A threonine in an exposed loop, flanked by a proline and a tryptophan, lay at the centre of the site on this target, a GIY-YIG nuclease from Alphaproteobacteria. The binder was a nanobody, numbered here sequentially along its chain. All structures and changes in binding were computed, and none was measured.

Target sequence: MSGGWVYIMTNRPDGTLYIGVTADLARRAFQHREPVGEGFTKRYGLRMLIWAEWHDSILLAIQREKTINHWRRSWKVALIVKNNPTWANLYGSLNI

Starting nanobody: QVQLVESGGGLVQAGGSLRLSCTASGRTLSSFASAWFRQAPGKEREFLATVSSSGSTTYYMDSVKGRFTISRDKGKNTVYLQMDSLKPEDTAVYYCTAQDVSLLGLGYWGQGTQVTVSS

Folding the sequences together gives this model.
Amino acid sequence: MSGGWVYIMTNRPDGTLYIGVTADLARRAFQHREPVGEGFTKRYGLRMLIWAEWHDSILLAIQREKTINHWRRSWKVALIVKNNPTWANLYGSLNI
Amino acid sequence: QVQLVESGGGLVQAGGSLRLSCTASGRTLSSFASAWFRQAPGKEREFLATVSSSGSTTYYMDSVKGRFTISRDKGKNTVYLQMDSLKPEDTAVYYCTAQDVSLLGLGYWGQGTQVTVSS
Repeated sequence: MSGGWVYIMTNRPDGTLYIGVTADLARRAFQHREPVGEGFTKRYGLRMLIWAEWHDSILLAIQREKTINHWRRSWKVALIVKNNPTWANLYGSLNI
Repeated sequence: QVQLVESGGGLVQAGGSLRLSCTASGRTLSSFASAWFRQAPGKEREFLATVSSSGSTTYYMDSVKGRFTISRDKGKNTVYLQMDSLKPEDTAVYYCTAQDVSLLGLGYWGQGTQVTVSS
């Protein structure tokens, strides 16, 4: 049973939020940082990885992502700030 | 263990200035990013500004940009928030935070310092 990541990207602290799911967080976060192609995250420059959560099942990750997407913004921000109060870009720590 | 203590709050007239300090004890802040938040009574906690561990990268929310300046003193494990052109709307408890920038890093919070801006 393969697992998956639920993750959140932004363009700036307290900025535009994108919630996604992937089996390979490092590759997906890198793709979000590429300036070419299409998609919401590329149009809005959503290059900062600011939150991630592992699930042992990709199906659970998908359900979690859908749940978070329906939250009001203040709840999404509270989730991020709980573990990342400085709004740091976590991309650089993925392979450490 | 990192303990953060804010200071420099108080009562000030509108248009005035205050400098808040946040001093770390235990470990140094050399590898930590830092930020300031505030919370007015009955309102949600508001992110204000952040500074990188080196001090070279900063970001400010529009509500304080141009009036507030975040900085750090590498030699004393202290982060500052210089607040100029204060308004009654800036009245709040101000909190400093520090965080090791890793996926599993721990964030630390101070107890807060009151800033009251009178009209």

At the start, the nanobody's Ala33, Ala35, Thr50 and Gln99 surrounded that threonine, the target's Thr86. Its framework residues Phe37 and Trp109 covered the target's Val81 and Pro85, while Phe47, Tyr59 and Met61 met a second target loop, Arg12 to Asp14. Each step mutated the reference, meaning the best design so far.

Step 1, Q99L, S102V and G105V, was predicted to make the binder worse at holding the target. The variant had no reliable placement. In CDR3, Gln99 had hydrogen-bonded to the target's Asn84, Thr86 and Asn83 backbone, which leucine's side chain cannot do. That was a plausible cost, since the other two positions had only grazed the target.

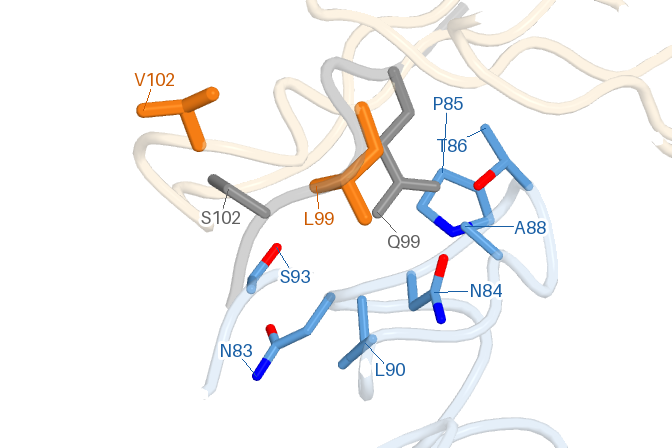
Q99L and S102V near the target's Asn83 to Thr86 and Ser93, with old side chains gray, new ones orange and target residues blue. These views use one predicted model apiece and draw its polar contacts as dashes; a bond that most other predictions lack is treated as absent in the text.

In step 2, T97K and S102Q left the modelled hold much looser than the reference's. The binder's Thr97, at the base of CDR3, had rested against the target's Pro85. A long, charged lysine may have been hard to fit there, but no dependable structure emerged to show it.

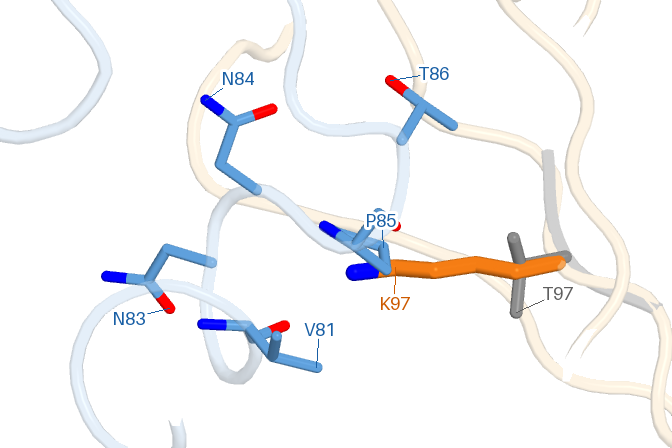
T97K by the target's Pro85 and Thr86, with the variant laid onto the earlier pose.

Step 3 combined Y59W, S102D and L103F, which by the model likely diminished binding greatly. The complex could not be placed with confidence. Tyr59 in CDR2 had lain against the target's Arg12 and Pro13 and hydrogen-bonded to Arg12. Tryptophan is bulkier and lacks the hydroxyl, though the two CDR3 mutations near the target's Ser93 may also have mattered.

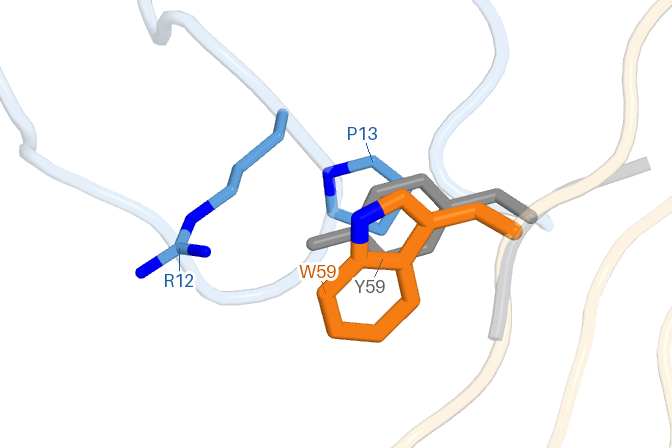
Y59W beside the target's Arg12 and Pro13.

Next to the reference, the A33G, S34A and Y59L variant of step 4 was predicted to bind far worse. Its position on the target was uncertain. Glycine removed the CDR1 methyl group that had touched the target's Thr86, and leucine offered Arg12 neither a ring nor a hydrogen bond. Ser34 had made little contact.

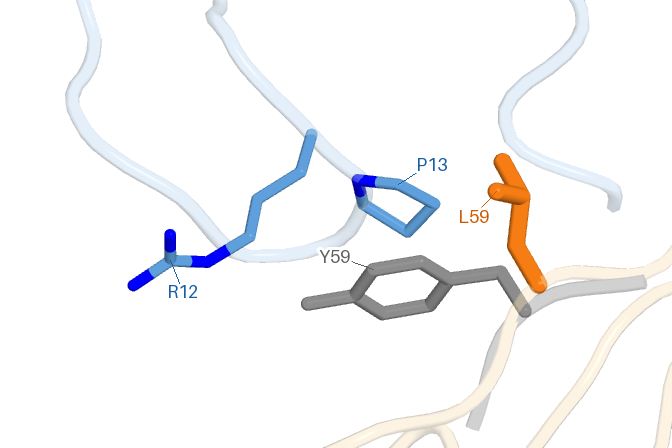
Y59L beside the target's Arg12 and Pro13.

In step 5, S34Q, T50S and Y59S sharply decreased the binder's computed affinity. No trustworthy pose was found. Thr50 in CDR2 had hydrogen-bonded to the backbone of the target's Thr86. Serine kept a hydroxyl there but lost the methyl, and at position 59 it was probably too short to replace tyrosine against the target's Arg12.

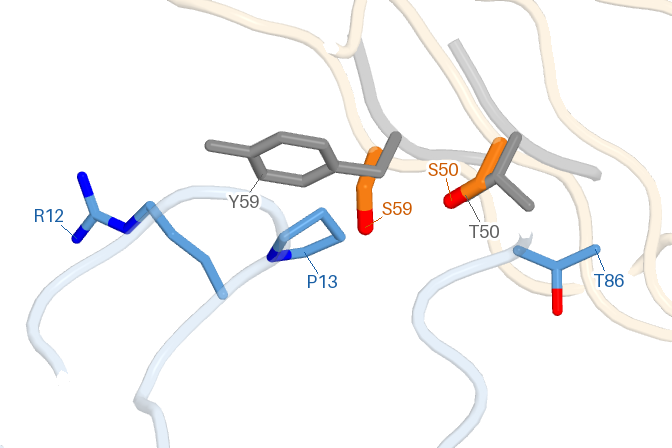
Y59S and T50S with the target's Arg12, Pro13 and Thr86.

The predicted affinity of step 6, S34F, T50Y and Y59S, came out far behind the reference's. Large rings replaced two small binder residues near the target's Thr86, while the ring facing Arg12 was removed. Crowding at one spot and lost contact at the other were both possible, but the model settled on no clear arrangement.

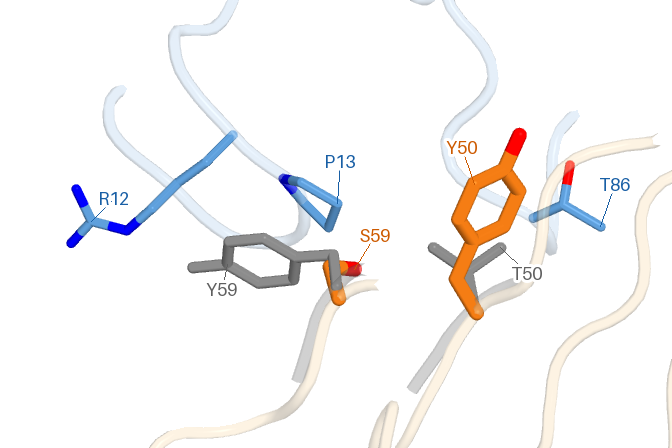
Y59S and T50Y with the target's Arg12, Pro13 and Thr86, the variant laid onto the earlier pose.

According to the prediction, A35Y, T50D and V101S in step 7 made the binder much worse at holding the target. The docking was unreliable. Tyrosine probably needed more room than Ala35 had occupied against the target's Thr86, aspartate put a charge beside that residue's backbone, and serine gave up Val101's nonpolar contact with the target's Ala88.

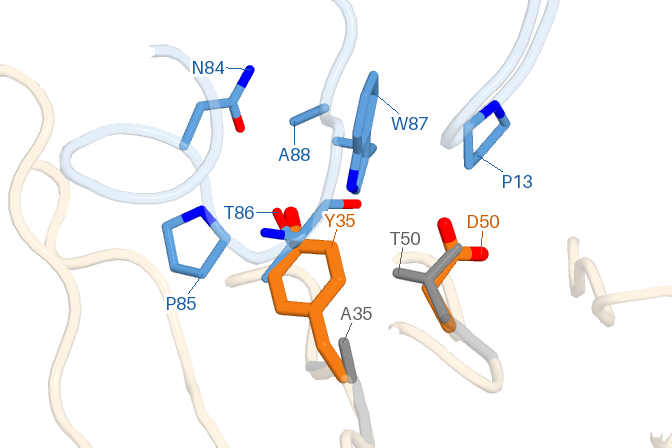
A35Y and T50D near the target's Pro13 and Asn84 to Ala88, with the variant laid onto the earlier pose.

In step 8, S34D, T50S and L103A left the predicted hold looser. The binder's Ser50 only brushed the target's Pro13 and Thr86, without the backbone hydrogen bond that threonine had made. The unchanged Tyr59 also lost its bond to the target's Arg12, while positions 34 and 103 stayed marginal. Threonine's methyl may have helped to orient its hydroxyl, though T50S was never tested alone.

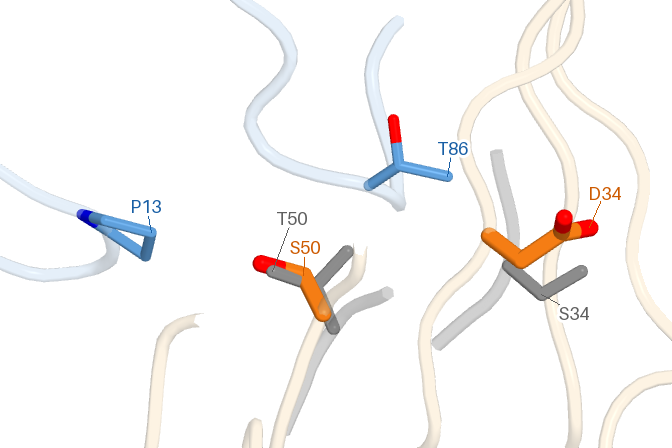
T50S and S34D near the target's Pro13 and Thr86.

From what the model said, step 9's S34V, Y59V and V101F likely weakened binding a great deal. Valine could not reproduce Tyr59's hydrogen bond to the target's Arg12, and phenylalanine added considerable bulk where Val101 had met the target's Ala88. Without a credible pose, these explanations remained inferences.

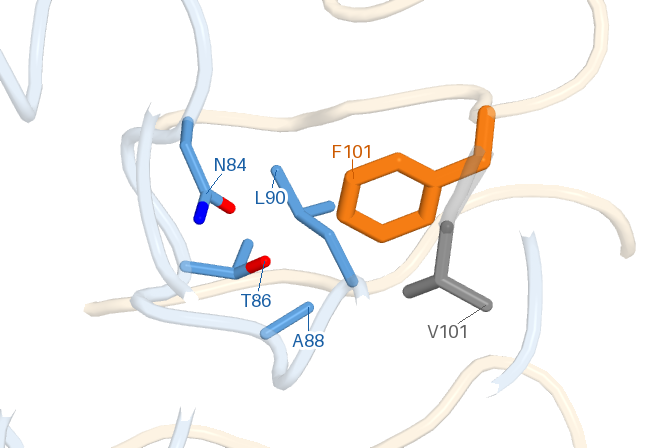
V101F among the target's Asn84, Thr86, Ala88 and Leu90.

In step 10, the T28S, A33D and G105Q variant was predicted to bind better than the reference. The binder's Asp33 lay against the target's Thr86 as alanine had, Gln105 only skimmed the target's Asn83, and Ser28 made no lasting contact. The contacts did not explain the gain. All three mutations were carried forward.

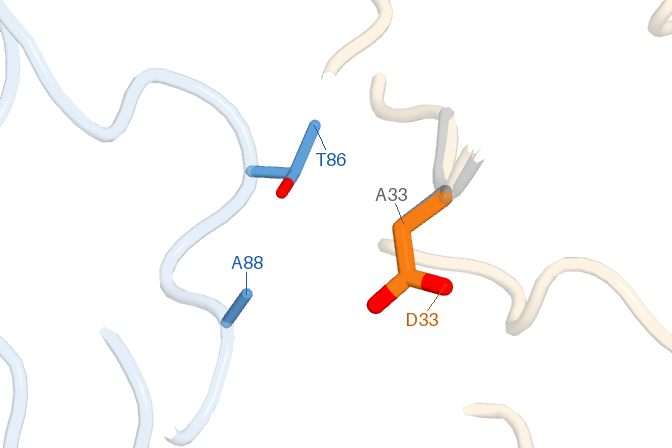
A33D beside the target's Thr86 and Ala88.

Step 11's A98R, S102I and Y108V greatly decreased the expected affinity. All three CDR3 positions had been peripheral, with Ala98 and Tyr108 just reaching the target's Pro85. The variant had no well-defined pose, and the old contacts gave little explanation. Arginine at the loop's base may have disturbed the shape of CDR3.

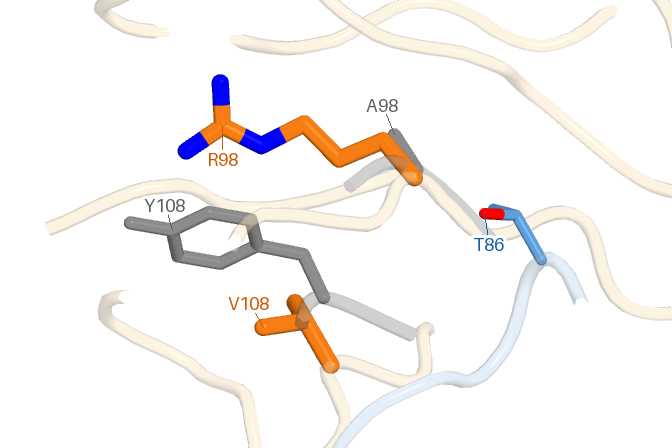
A98R and Y108V with the target's Thr86, the variant laid onto the earlier pose.

The computed affinity of step 12, Y59R and L103E, came out behind the reference's. The binder's Arg59 touched the target's Pro13 and Met48 but lost tyrosine's contact and hydrogen bond with Arg12, perhaps because like charges repel. Glu103 made no stable contact. The binder's Leu104 newly met the target's Leu90, evidently without making up the loss.

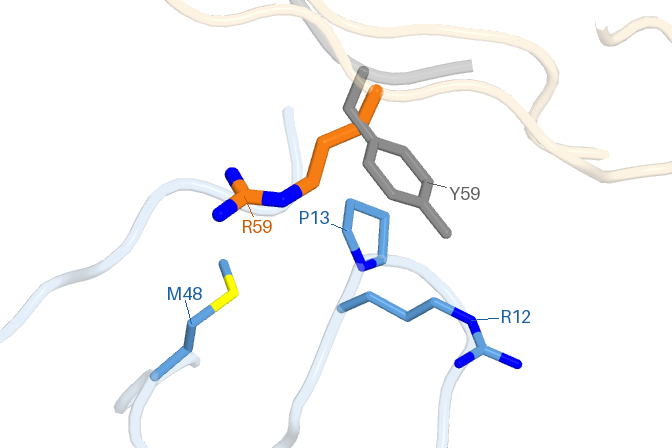
Y59R with the target's Arg12, Pro13 and Met48.

Step 13, D33S and G107V, was predicted to make the binder better at holding the target. Ser33 kept its contact with the target's Thr86 and added a hydrogen bond to it. In CDR3, Val107 lay against the target's Asn83 and Pro85, filling space that glycine had apparently left empty. The binder's Gln99 gained a bond to the Thr86 backbone, while Thr97 lost one to the Pro85 backbone and Trp109 lost contact with Val81. Either mutation could have helped, and both entered the reference.

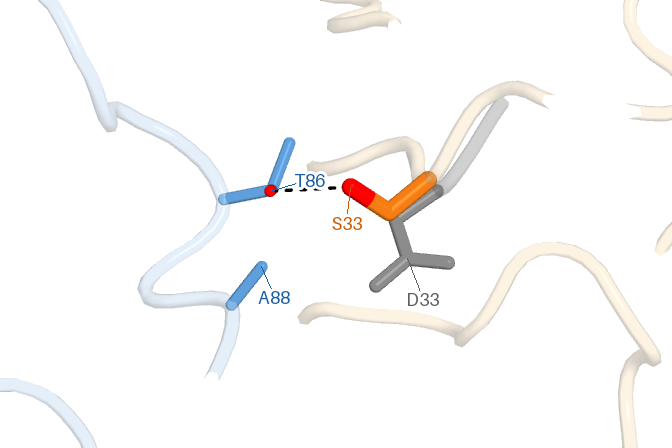
D33S beside the target's Thr86 and Ala88.

In step 14, A35L and S102N left the modelled hold far looser. No convincing complex was obtained. The binder's Ser102 had scarcely touched the target's Ser93, whereas Ala35 had sat directly against Thr86. As with tyrosine earlier, a larger side chain at position 35 may not have fitted.

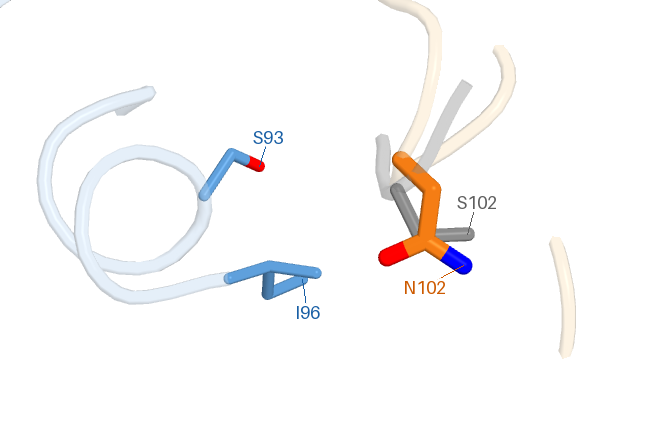
S102N near the target's Ser93 and Ile96, with the variant laid onto the earlier pose.

By the model, step 15's A35Y, Y59W and V107Q likely diminished binding severely. The binder's placement was unresolved. Two mutations from earlier unfavorable combinations returned, facing the target's Thr86 and Arg12, and a flexible, polar glutamine replaced the compact valine against the target's Pro85. Their effects could not be separated.

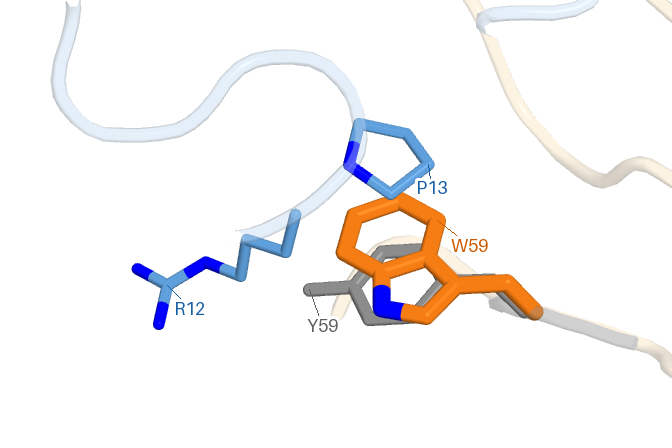
Y59W by the target's Arg12 and Pro13, with the variant laid onto the earlier pose.

Next to the reference, step 16's A35V, Y59F and S102H variant was predicted to bind far worse. It too lacked a believable pose. Phenylalanine kept the ring but dropped the hydroxyl suited to bonding with the target's Arg12, and valine added branching against Thr86. Even these modest changes may have been too much, although His102 could have shared the blame.

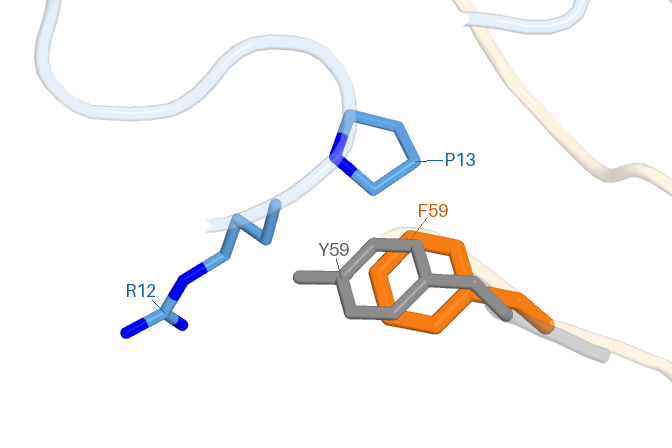
Y59F beside the target's Arg12 and Pro13.

In step 17, S56G, Q99H and Q105G increased the binder's predicted affinity. His99 kept a hydrogen bond to the target's Asn84 and made one to the Asn83 backbone, giving up glutamine's bonds to Thr86 and its contact with Pro85. Neither glycine touched the target steadily. The binder's Val101 lost a backbone bond to the target's Ser93, but Leu103 now nestled against the target's Trp5, Leu25 and Leu94. This suggested that CDR3 had shifted toward a hydrophobic patch, through histidine, the restored flexibility at position 105, or both. All three mutations were kept.

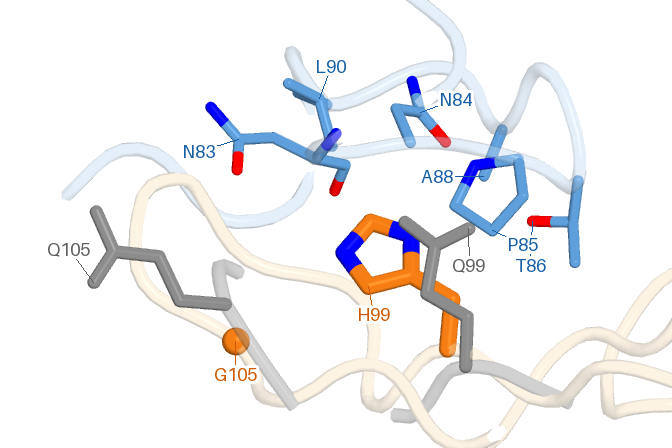
Q99H and Q105G near the target's Asn83 to Thr86, Ala88 and Leu90.

The predicted affinity of step 18, S33G, S102T and V107I, came out behind the reference's. Gly33 lost the hydrogen bond and most of the contact with the target's Thr86. Ile107 met the same target residues as valine, and Thr102 pressed against the target's Ser93. The binder's His99 gained contact with Pro85 but lost its bond to the Asn83 backbone, and Leu103 left Leu25. The losses in both loops probably outweighed the additions.

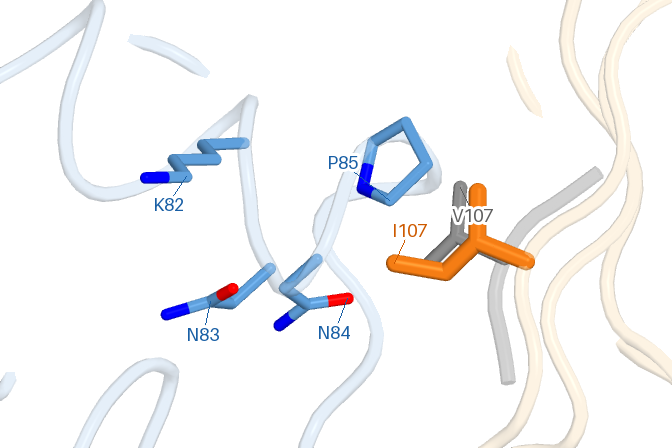
V107I alongside the target's Lys82 to Pro85.

The best design was therefore that of step 17, carrying T28S, A33S, S56G, Q99H and G107V. It was predicted to bind far better than the start, with a confidently modelled interface.

Final nanobody: QVQLVESGGGLVQAGGSLRLSCTASGRSLSSFSSAWFRQAPGKEREFLATVSSSGGTTYYMDSVKGRFTISRDKGKNTVYLQMDSLKPEDTAVYYCTAHDVSLLGLVYWGQGTQVTVSS

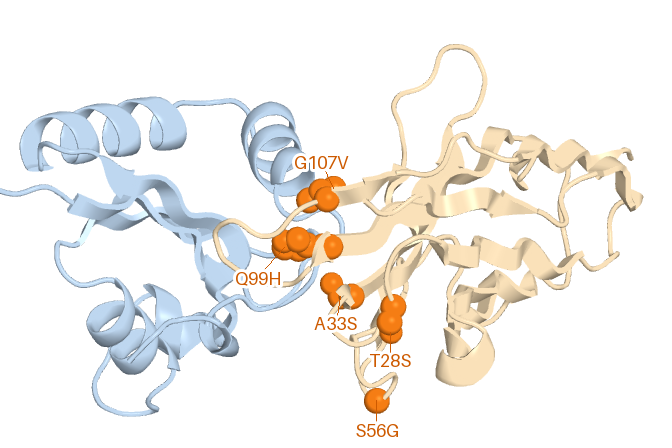
The final complex, with the target pale blue, the binder pale orange and side chains that differ from the start as orange spheres.

The predictions favored small binder residues around the target's Thr86: a hydrogen-bonding serine at 33, alanine at 35 and threonine at 50. Position 99 suited a polar side chain, such as histidine, able to bond with the target's Asn83 and Asn84. The binder's Phe37, Thr97, Val107 and Trp109 covered the target's Pro85, and Phe47, never varied, met Pro13 and Trp87. Tyr59 supplied a ring and a hydroxyl for the target's Arg12. In CDR3, nonpolar side chains were favored at 101, against the target's Ala88, and at 103, where leucine reached Trp5, Leu25, Leu90 and Leu94.

The predictions argued against enlarging Ala35, putting glycine at 33, or replacing Thr50 or Tyr59. Every variant that altered Ser34 or Ser102 also fell behind, despite their slight contacts. Because mutations always came in groups, these preferences rested on recurring patterns, and none was established for a single position alone.